Interviewer: The starting design is an antibody Fv against a bacterial HigB family toxin, from a type II toxin-antitoxin system.

The toxin sequence is: MHVISRRKLNEFAERYPETKSALKEWYQKMKTGQFQSIAALRTIFPSADKVGKMTVFNIGGNKIRLIAAIHYNRQKIYIREVLTHAEYDKNKWKE

The Fv starts as: VH: EVQLVQSGAEVKKPGSSVKVSCKASGGRFSSSIYSWVRQAPGQGLEWMGVIDVLLDITNYAQKFQGRVTITADESTSTAYMELSSLRSEDTAVYYCARLKVSNYALAYWGQGTLVTVSS VL: NFMLTQPHSVSESPGKTVTISCTRSSGSITADPLQWYQQRPGSAPTTVIYEDTNRPSGVPDRFSGSIDSSSNSASLTISGLKTEDEADYYCQSLDFDLMIMVFGGGTKLTVL

A model of the two together, with the target as the first chain:
Amino acid sequence: MHVISRRKLNEFAERYPETKSALKEWYQKMKTGQFQSIAALRTIFPSADKVGKMTVFNIGGNKIRLIAAIHYNRQKIYIREVLTHAEYDKNKWKE
Amino acid sequence: EVQLVQSGAEVKKPGSSVKVSCKASGGRFSSSIYSWVRQAPGQGLEWMGVIDVLLDITNYAQKFQGRVTITADESTSTAYMELSSLRSEDTAVYYCARLKVSNYALAYWGQGTLVTVSS
Amino acid sequence: NFMLTQPHSVSESPGKTVTISCTRSSGSITADPLQWYQQRPGSAPTTVIYEDTNRPSGVPDRFSGSIDSSSNSASLTISGLKTEDEADYYCQSLDFDLMIMVFGGGTKLTVL
């Protein structure tokens, strides 16, 4: 799938360098994968969860919440936010 | 604190290659983006290419495509630029610079490496 | 690709104001974030404006950046000119998604 706004990965990794391997692995799997549905996506990312119109990923053993809009018909994924667990729990990203 | 220290000046013959190193300290090399920019004597800044170390992506200016190779070695926190098939017009100061992702600026620059190509 | 065009040189007296232009040849000047760098002789460049209008910490507020969509250009304005401002100035655009950088040709500022 085409991953849009890669900058959000780089920005988060600058703040939390220990998360590099998890973010790189997520990026490579999303870039090379051709997922047609949330069910297909969950075969590679079991933690992927639909929250409203968004999909939320748990990355790096629960250290990272990646929030994305996924357009399966166009094979595009838009990264909306990359957050720590604490930031995600504050629910500010839903506003 | 980010510091970029480049390898020393070099004198090369036409047709040879040069490999300039850029050692980063006080920073997060493995999550960083490095650009190479050269400046011929009395001339302006010329972008050569870039490496995203986090995502392992490179891109080169079209002018240098096929002659330039930019790499990174995470174990030594060092970026490299290699320019092949050198010509006299490749005489320049070669800079490495680190992108600050939060502001899109090349915020940290190496001291520059003079490469002189003469017969 | 597009080009960024700057005047070759500008000069002005101490205490006065100078504006350095940066005109984009194709596509919108607002499409990509634009930076300004200062380079003194014998030194590496330093950032004076990032993302069109912002100053890094330590850059005096007499340096300002602006965008003019109608002329498809950016401007660096330096007010209250000091002799220490004498340098070369470069604009630069960054397409982050494509990882493409474009530099302007540079402008030599002389403070007389």
């Amino acid at each position: 799938m085409h991953v849009i706004s890669r900058r959000k990965l780089n920005e988060f990794a600058e703040r939390y360098p220990e998360t590099k391997s998890a973010l790189k692995e997520w990026y490579q799997k999303m870039k090379t994968g051709q997922f047609q549905s949330i069910a297909a996506l969950r075969t590679i990312f079991p933690s992927a969860d639909k929250v409203g119109k968004m999909t939320v990923f748990n990355i790096g053993g629960n250290k990272i919440r990646l929030i994305a809009a996924i357009h399966y018909n166009r094979q595009k994924i838009y990264i909306r936010e990359v957050l720590t667990h604490a930031e995600y729990d504050k629910n500010k990203w839903k506003e | 604190e980010v510091q970029l220290v480049q390898s020393g000046a070099e004198v090369k013959k036409p047709g040879s290659s040069v490999k300039v190193s850029c050692k980063a300290s006080g920073g997060r090399f493995s999550s960083s983006i490095y650009s190479w920019v050269r400046q011929a004597p009395g001339q302006g800044l010329e972008w050569m290419g870039v490496i995203d170390v986090l995502l392992d992506i490179t891109n080169y200016a079209q002018k240098f495509q096929g002659r330039v190779t930019i790499t990174a070695d995470e174990s030594t926190s060092t970026a490299y630029m290699e320019l092949s098939s050198l010509r006299s017009e490749d005489t320049a100061v070669y800079y490495c610079a680190r992108l600050k992702v939060s502001n899109y600026a090349l915020a940290y620059w190496g001291q520059g490496t003079l490469v002189t190509v003469s017969s | 690709n597009f080009m960024l065009t700057q005047p070759h040189s500008v000069s002005e007296s101490p205490g006065k104001t100078v504006t350095i232009s940066c005109t984009r040849s194709s596509g919108s000047i607002t499409a990509d974030p634009l930076q300004w760098y200062q380079q003194r002789p014998g030194s590496a460049p330093t950032t004076v404006i990032y993302e069109d209008t912002n100053r890094p910490s330590g850059v005096p507020d007499r340096f300002s950046g602006s965008i003019d969509s109608s002329s498809n250009s950016a401007s660096l304005t330096i007010s209250g000119l000091k002799t220490e401002d004498e340098a070369d100035y470069y604009c630069q655009s960054l397409d982050f998604d494509l990882m493409i950088m474009v530099f302007g040709g540079g402008t030599k500022l002389t403070v007389l």

How does it sit?

Designer: Mostly against the toxin's helices. VH CDR2 covers Arg6, Leu9, Asn10 and Tyr27, VH CDR3 and VL CDR3 meet around Arg7, and VH CDR1 reaches Glu14 and Lys20. Antibody residues carry VH or VL, the rest are the toxin's, and numbering runs sequentially along each chain. The structures are computed, so every effect on binding is a prediction rather than a measurement.

Interviewer: The first step puts arginine in place of VH Ser30 and phenylalanine in place of VH Tyr104. What happens?

Designer: The serine rests against Lys20, while the tyrosine lies along Arg7 and hydrogen-bonds to it. Predicted affinity falls sharply, so the start remains the working design. No reliable pose emerges. The added bulk and charge near Lys20 or the missing hydroxyl could be responsible.

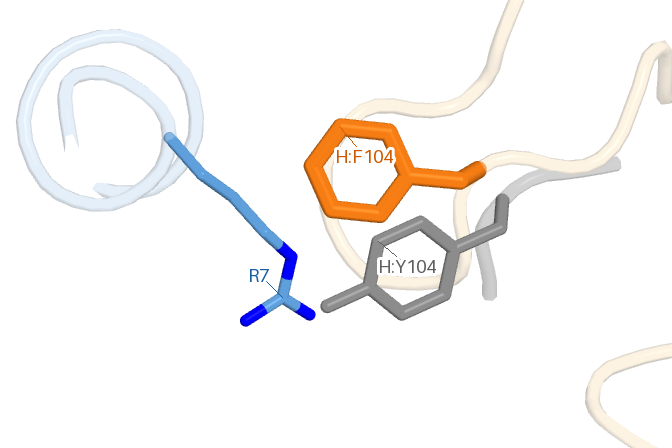
Phenylalanine in place of VH Tyr104 beside Arg7, overlaid on the earlier pose, with the old side chain gray, the new orange and the toxin's residues blue. The close-ups each come from a single predicted structure, whose polar contacts are dashed; only those that persist from model to model count as bonds in the text.

Interviewer: What about aspartate in place of VH Ile57, with isoleucine in place of VL Phe96?

Designer: VH Ile57 touches Arg6 and Tyr27, and VL Phe96 touches Arg7 and Asn10. The pair is predicted to improve binding and enters the working design. The aspartate forms salt bridges with Arg6 and Lys31 and a hydrogen bond to Tyr27. VL Ile96 meets Arg6 through packing and a backbone hydrogen bond. VH Asp52 also gains a salt bridge to Arg6, while VH Ser31 and VH Leu55 add backbone hydrogen bonds. Charge pairing probably helps, though neither swap can be credited alone.

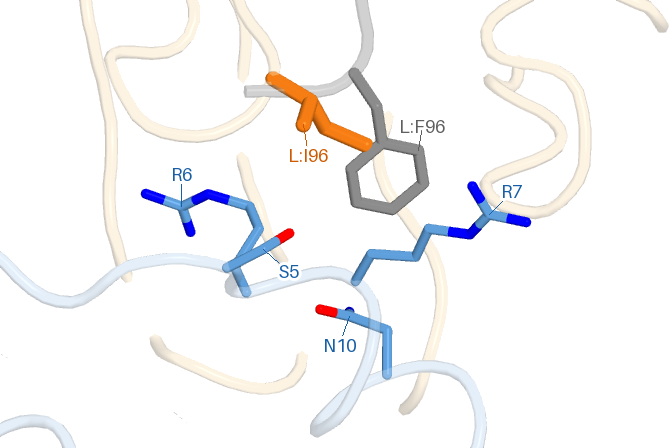
Isoleucine in place of VL Phe96, near Arg6, Arg7 and Asn10.

Interviewer: And isoleucine in place of VL Met99?

Designer: The methionine lies against Arg6. This variant is expected to be a much weaker binder and is set aside. Its placement is uncertain, but a branched side chain may fit poorly where a flexible one can bend around the arginine.

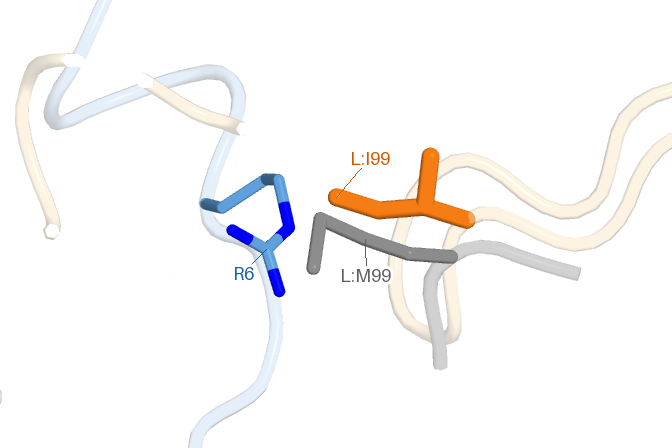
Isoleucine in place of VL Met99, beside Arg6.

Interviewer: Suppose isoleucine returns in place of VH Asp57, with phenylalanine in place of VH Tyr104?

Designer: The aspartate holds Arg6, Lys31 and Tyr27, and the tyrosine holds Arg7. Together the swaps are predicted to be strongly deleterious, so neither stays. There is no dependable pose to inspect, but both remove polar groups that engage the toxin, which plausibly explains the loss.

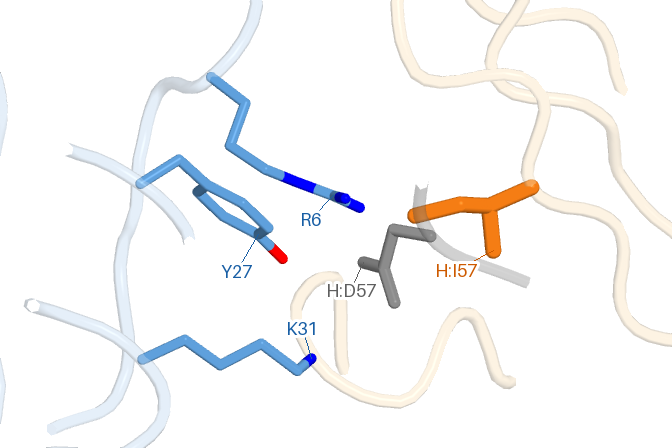
Isoleucine in place of VH Asp57, with Arg6, Tyr27 and Lys31.

Interviewer: How does glutamate in place of VH Asp52 fare?

Designer: That aspartate pairs with Arg6 and hydrogen-bonds to Asn10. The swap is predicted to impair binding severely, and the complex cannot be modelled with confidence. Since the charge is unchanged, the extra length is the likely problem.

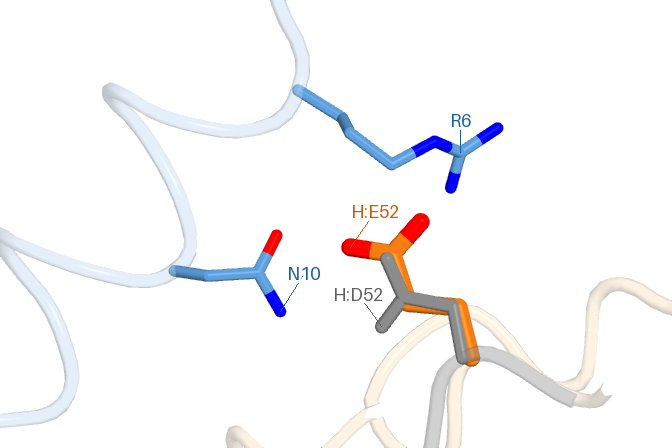
Glutamate in place of VH Asp52, overlaid on the earlier pose near Arg6 and Asn10.

Interviewer: And aspartate in place of VH Leu55?

Designer: The leucine nestles among Arg6, Leu9 and Tyr27, with its backbone bonded to Gln28. Predicted affinity falls steeply, leaving no trustworthy pose. This patch probably needs a nonpolar partner, and burying a carboxylate there would be costly.

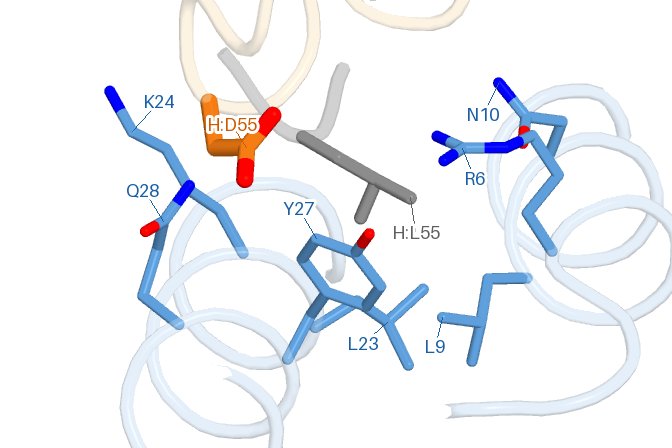
Aspartate in place of VH Leu55, overlaid on the earlier pose among Arg6, Leu9, Tyr27 and Gln28.

Interviewer: What comes of isoleucine in place of VH Leu54, plus tyrosine in place of VL Asp97?

Designer: The leucine contacts Leu9, Asn10, Ala13 and Lys20. The aspartate lies along Ile4 and Ser5, hydrogen-bonding to Ser5 and the Arg6 backbone. This step is predicted to diminish binding greatly and is dropped. Without a convincing pose, I can only suggest that altered branching spoils the packing, or that the ring cannot replace those hydrogen bonds.

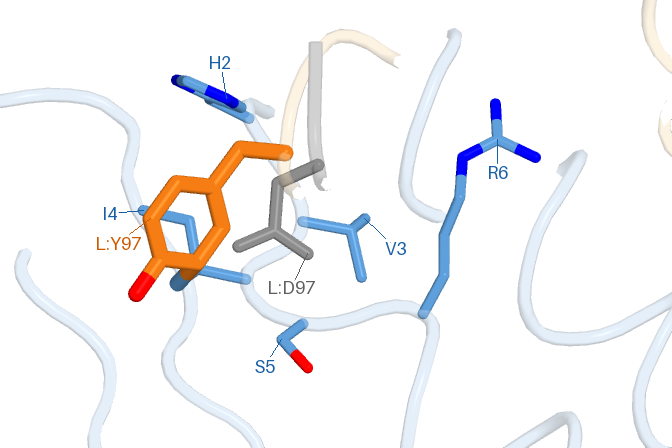
Tyrosine in place of VL Asp97, along the toxin from His2 to Arg6.

Interviewer: Then asparagine in place of VH Leu55, with isoleucine in place of VH Asp57?

Designer: Both existing residues engage Arg6 and Tyr27, with the leucine also on Leu9 and the aspartate on Lys31. The variant is expected to be a weaker binder, so the working design stands. The Fv sits differently: VH Asn55 touches Ile4 and hydrogen-bonds to Ser5, while VH Ile57 only grazes Ile4 and Tyr78. Losing nonpolar packing and salt bridges together may unseat the loop.

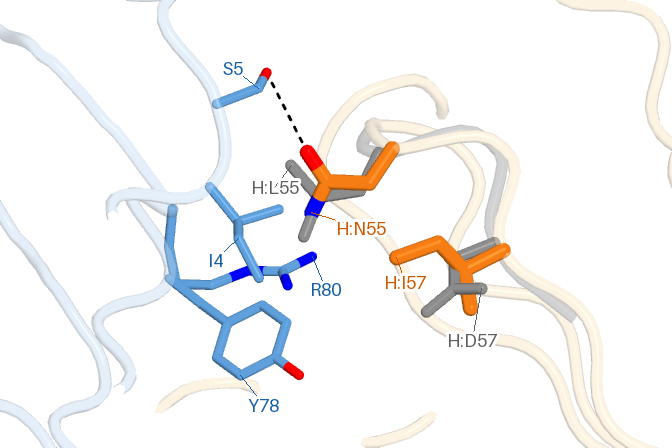
Asparagine in place of VH Leu55 and isoleucine in place of VH Asp57, near Ile4, Ser5 and Tyr78, with the earlier binder overlaid on the variant's pose.

Interviewer: What does lysine in place of VH Arg28 do?

Designer: The arginine touches Glu14 and Pro17 and hydrogen-bonds to the Glu14 backbone. Lysine is predicted to boost binding and joins the working design. It keeps only the packing against Glu14, so the contacts don't explain the gain.

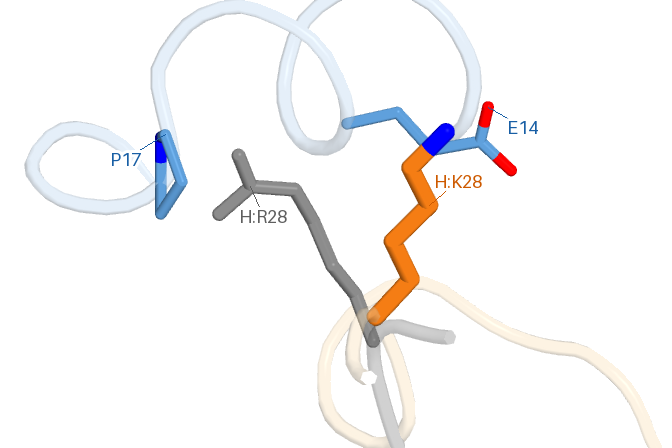
Lysine in place of VH Arg28, beside Glu14 and Pro17.

Interviewer: How about tryptophan in place of VH Asp52?

Designer: The aspartate still links Arg6 and Asn10. Tryptophan is predicted to be highly deleterious, with no settled placement for the Fv. It removes the charge and probably crowds the site.

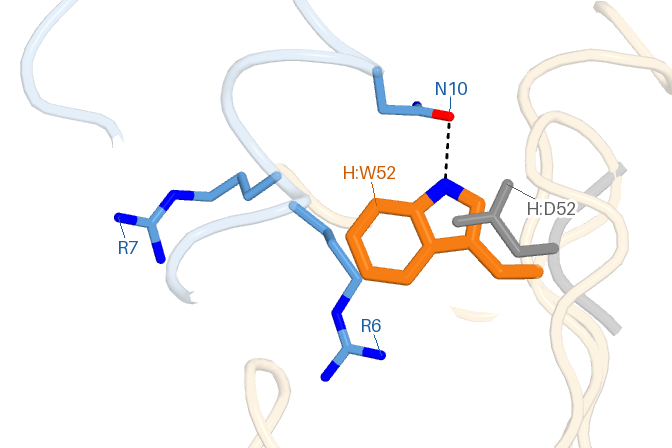
Tryptophan in place of VH Asp52, with Arg6, Arg7 and Asn10.

Interviewer: And tyrosine in place of VH Leu54?

Designer: The leucine sits between Leu9, Asn10, Ala13 and Lys20. Predicted affinity falls, so leucine stays. Tyrosine reaches Lys24 and hydrogen-bonds to the backbones of Lys20 and Lys24, but loses Leu9. VH Ser31 also lets go of Asn10 and Ala13. The poorer fit seems to outweigh the new bonds, even with an added salt bridge from VH Lys28 to Glu14.

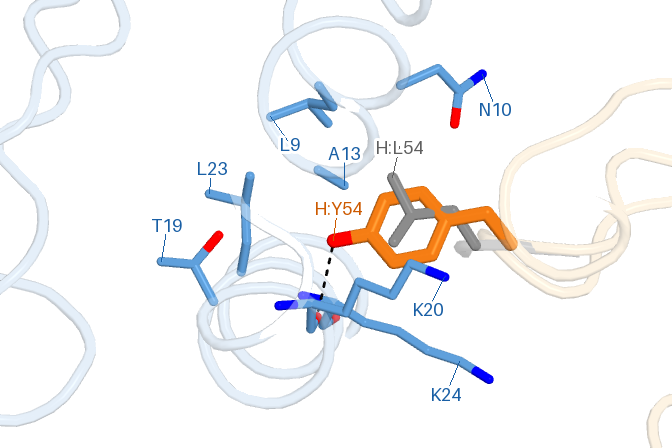
Tyrosine in place of VH Leu54, among Leu9, Asn10, Ala13, Lys20 and Lys24.

Interviewer: What about tyrosine in place of VH Asp52?

Designer: Here the aspartate's partners are again Arg6 and Asn10. The variant is expected to be a far weaker binder, and its pose is unresolved. Taken with glutamate and tryptophan, this suggests the site needs a short side chain, probably an acidic one.

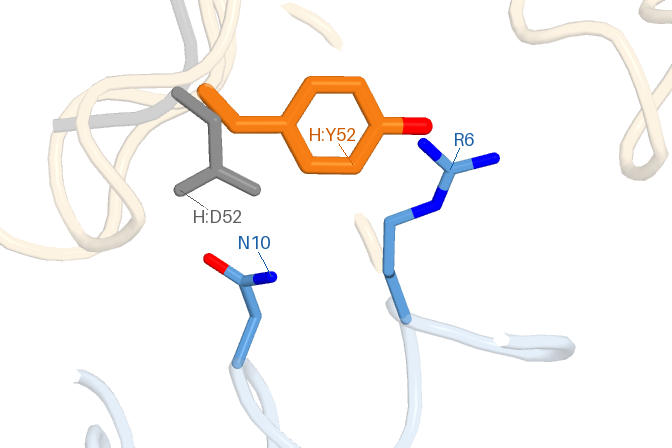
Tyrosine in place of VH Asp52, beside Arg6 and Asn10.

Interviewer: Now asparagine in place of VH Asp56, with valine in place of VL Ile96?

Designer: The aspartate forms a salt bridge with Lys24, and the isoleucine holds Arg6 by side chain and backbone. The pair is predicted to impair binding substantially, and neither is kept. Asparagine merely brushes Lys24 and Gln28. Valine still touches Arg6 but lacks the backbone hydrogen bond, and VL Asp97 loses its bond to Ser5. The cost could come from either chain.

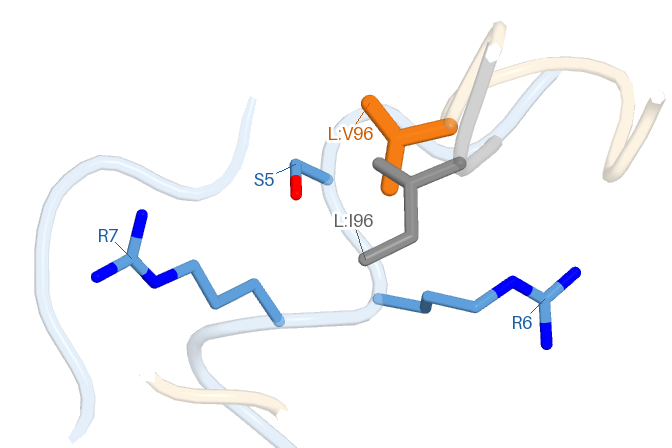
Valine in place of VL Ile96, near Ser5, Arg6 and Arg7.

Interviewer: And asparagine in place of VL Asp52?

Designer: This VL CDR2 residue has no lasting contact with the toxin. The swap is predicted to be beneficial and is carried forward. Asparagine makes no steady contact either. VL Ile96 now touches Arg7 as well, but any link is indirect and the cause is unclear.

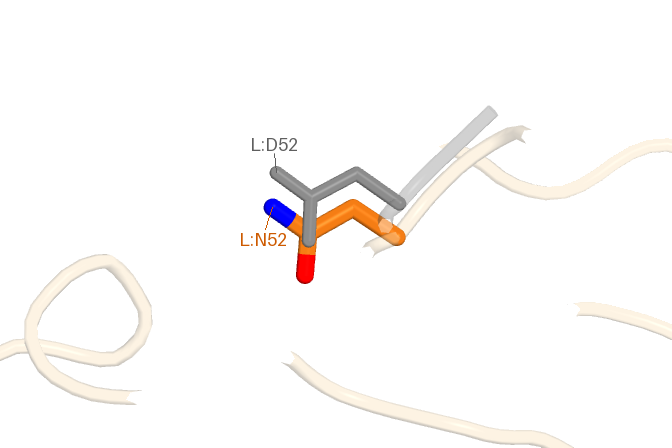
Asparagine in place of VL Asp52, with no toxin residue near enough to draw.

Interviewer: What happens with glutamate in place of VH Ile33 and leucine in place of VL Asp97?

Designer: The isoleucine only skims Arg6 and Asn10, whereas the aspartate hydrogen-bonds to Ser5 and Arg6. Predicted affinity falls a long way, and the working design is unchanged. Glutamate gains a salt bridge to Arg7, and leucine touches Ile4 with a backbone bond to His2. However, the aspartate's bonds disappear and VL Ile96 loses Arg6 and Arg7. That disruption of VL CDR3 may outweigh the gains, though the two swaps are not separated.

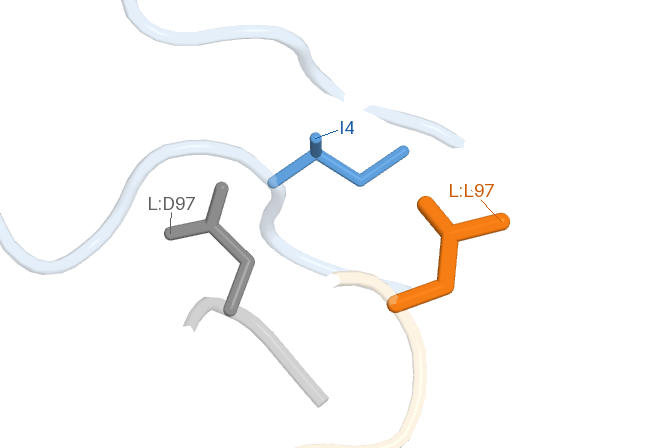
Leucine in place of VL Asp97 beside Ile4, with the earlier binder overlaid on the variant's pose.

Interviewer: Which design ranks highest overall?

Designer: The one with VH Lys28, VH Asp57, VL Asn52 and VL Ile96. It is expected to be a much stronger binder than the start, and its interface is modelled with confidence.

Its sequence is: VH: EVQLVQSGAEVKKPGSSVKVSCKASGGKFSSSIYSWVRQAPGQGLEWMGVIDVLLDDTNYAQKFQGRVTITADESTSTAYMELSSLRSEDTAVYYCARLKVSNYALAYWGQGTLVTVSS VL: NFMLTQPHSVSESPGKTVTISCTRSSGSITADPLQWYQQRPGSAPTTVIYENTNRPSGVPDRFSGSIDSSSNSASLTISGLKTEDEADYYCQSLDIDLMIMVFGGGTKLTVL

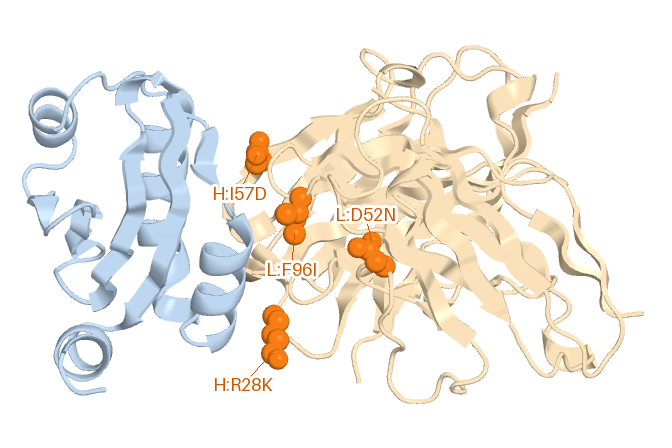
The whole final complex, with the toxin pale blue, the Fv pale orange and side chains that differ from the start as orange spheres.

Interviewer: So what does this target want from a binder?

Designer: The predictions favor short acidic side chains facing its basic residues: VH Asp52 at Arg6, VH Asp57 at Arg6 and Lys31, and VH Asp56 at Lys24. Between them, they favor VH Leu54 and VH Leu55 on the nonpolar patch around Leu9. In VL CDR3, flexible VL Met99 and aliphatic VL Ile96 lie against Arg6 while VL Asp97 bonds to Ser5 and the adjoining backbone. VH Tyr104 supplies a ring and a hydrogen bond for Arg7.

The evidence is clearest for VH Asp52, VH Leu54, VH Leu55 and VL Met99, since those other contacts change only in pairs. The predictions argue against enlarging VH Asp52 or VH Leu54, making VH Leu55 polar, putting isoleucine in place of VL Met99, or trading the network around Arg6 for new bonds elsewhere.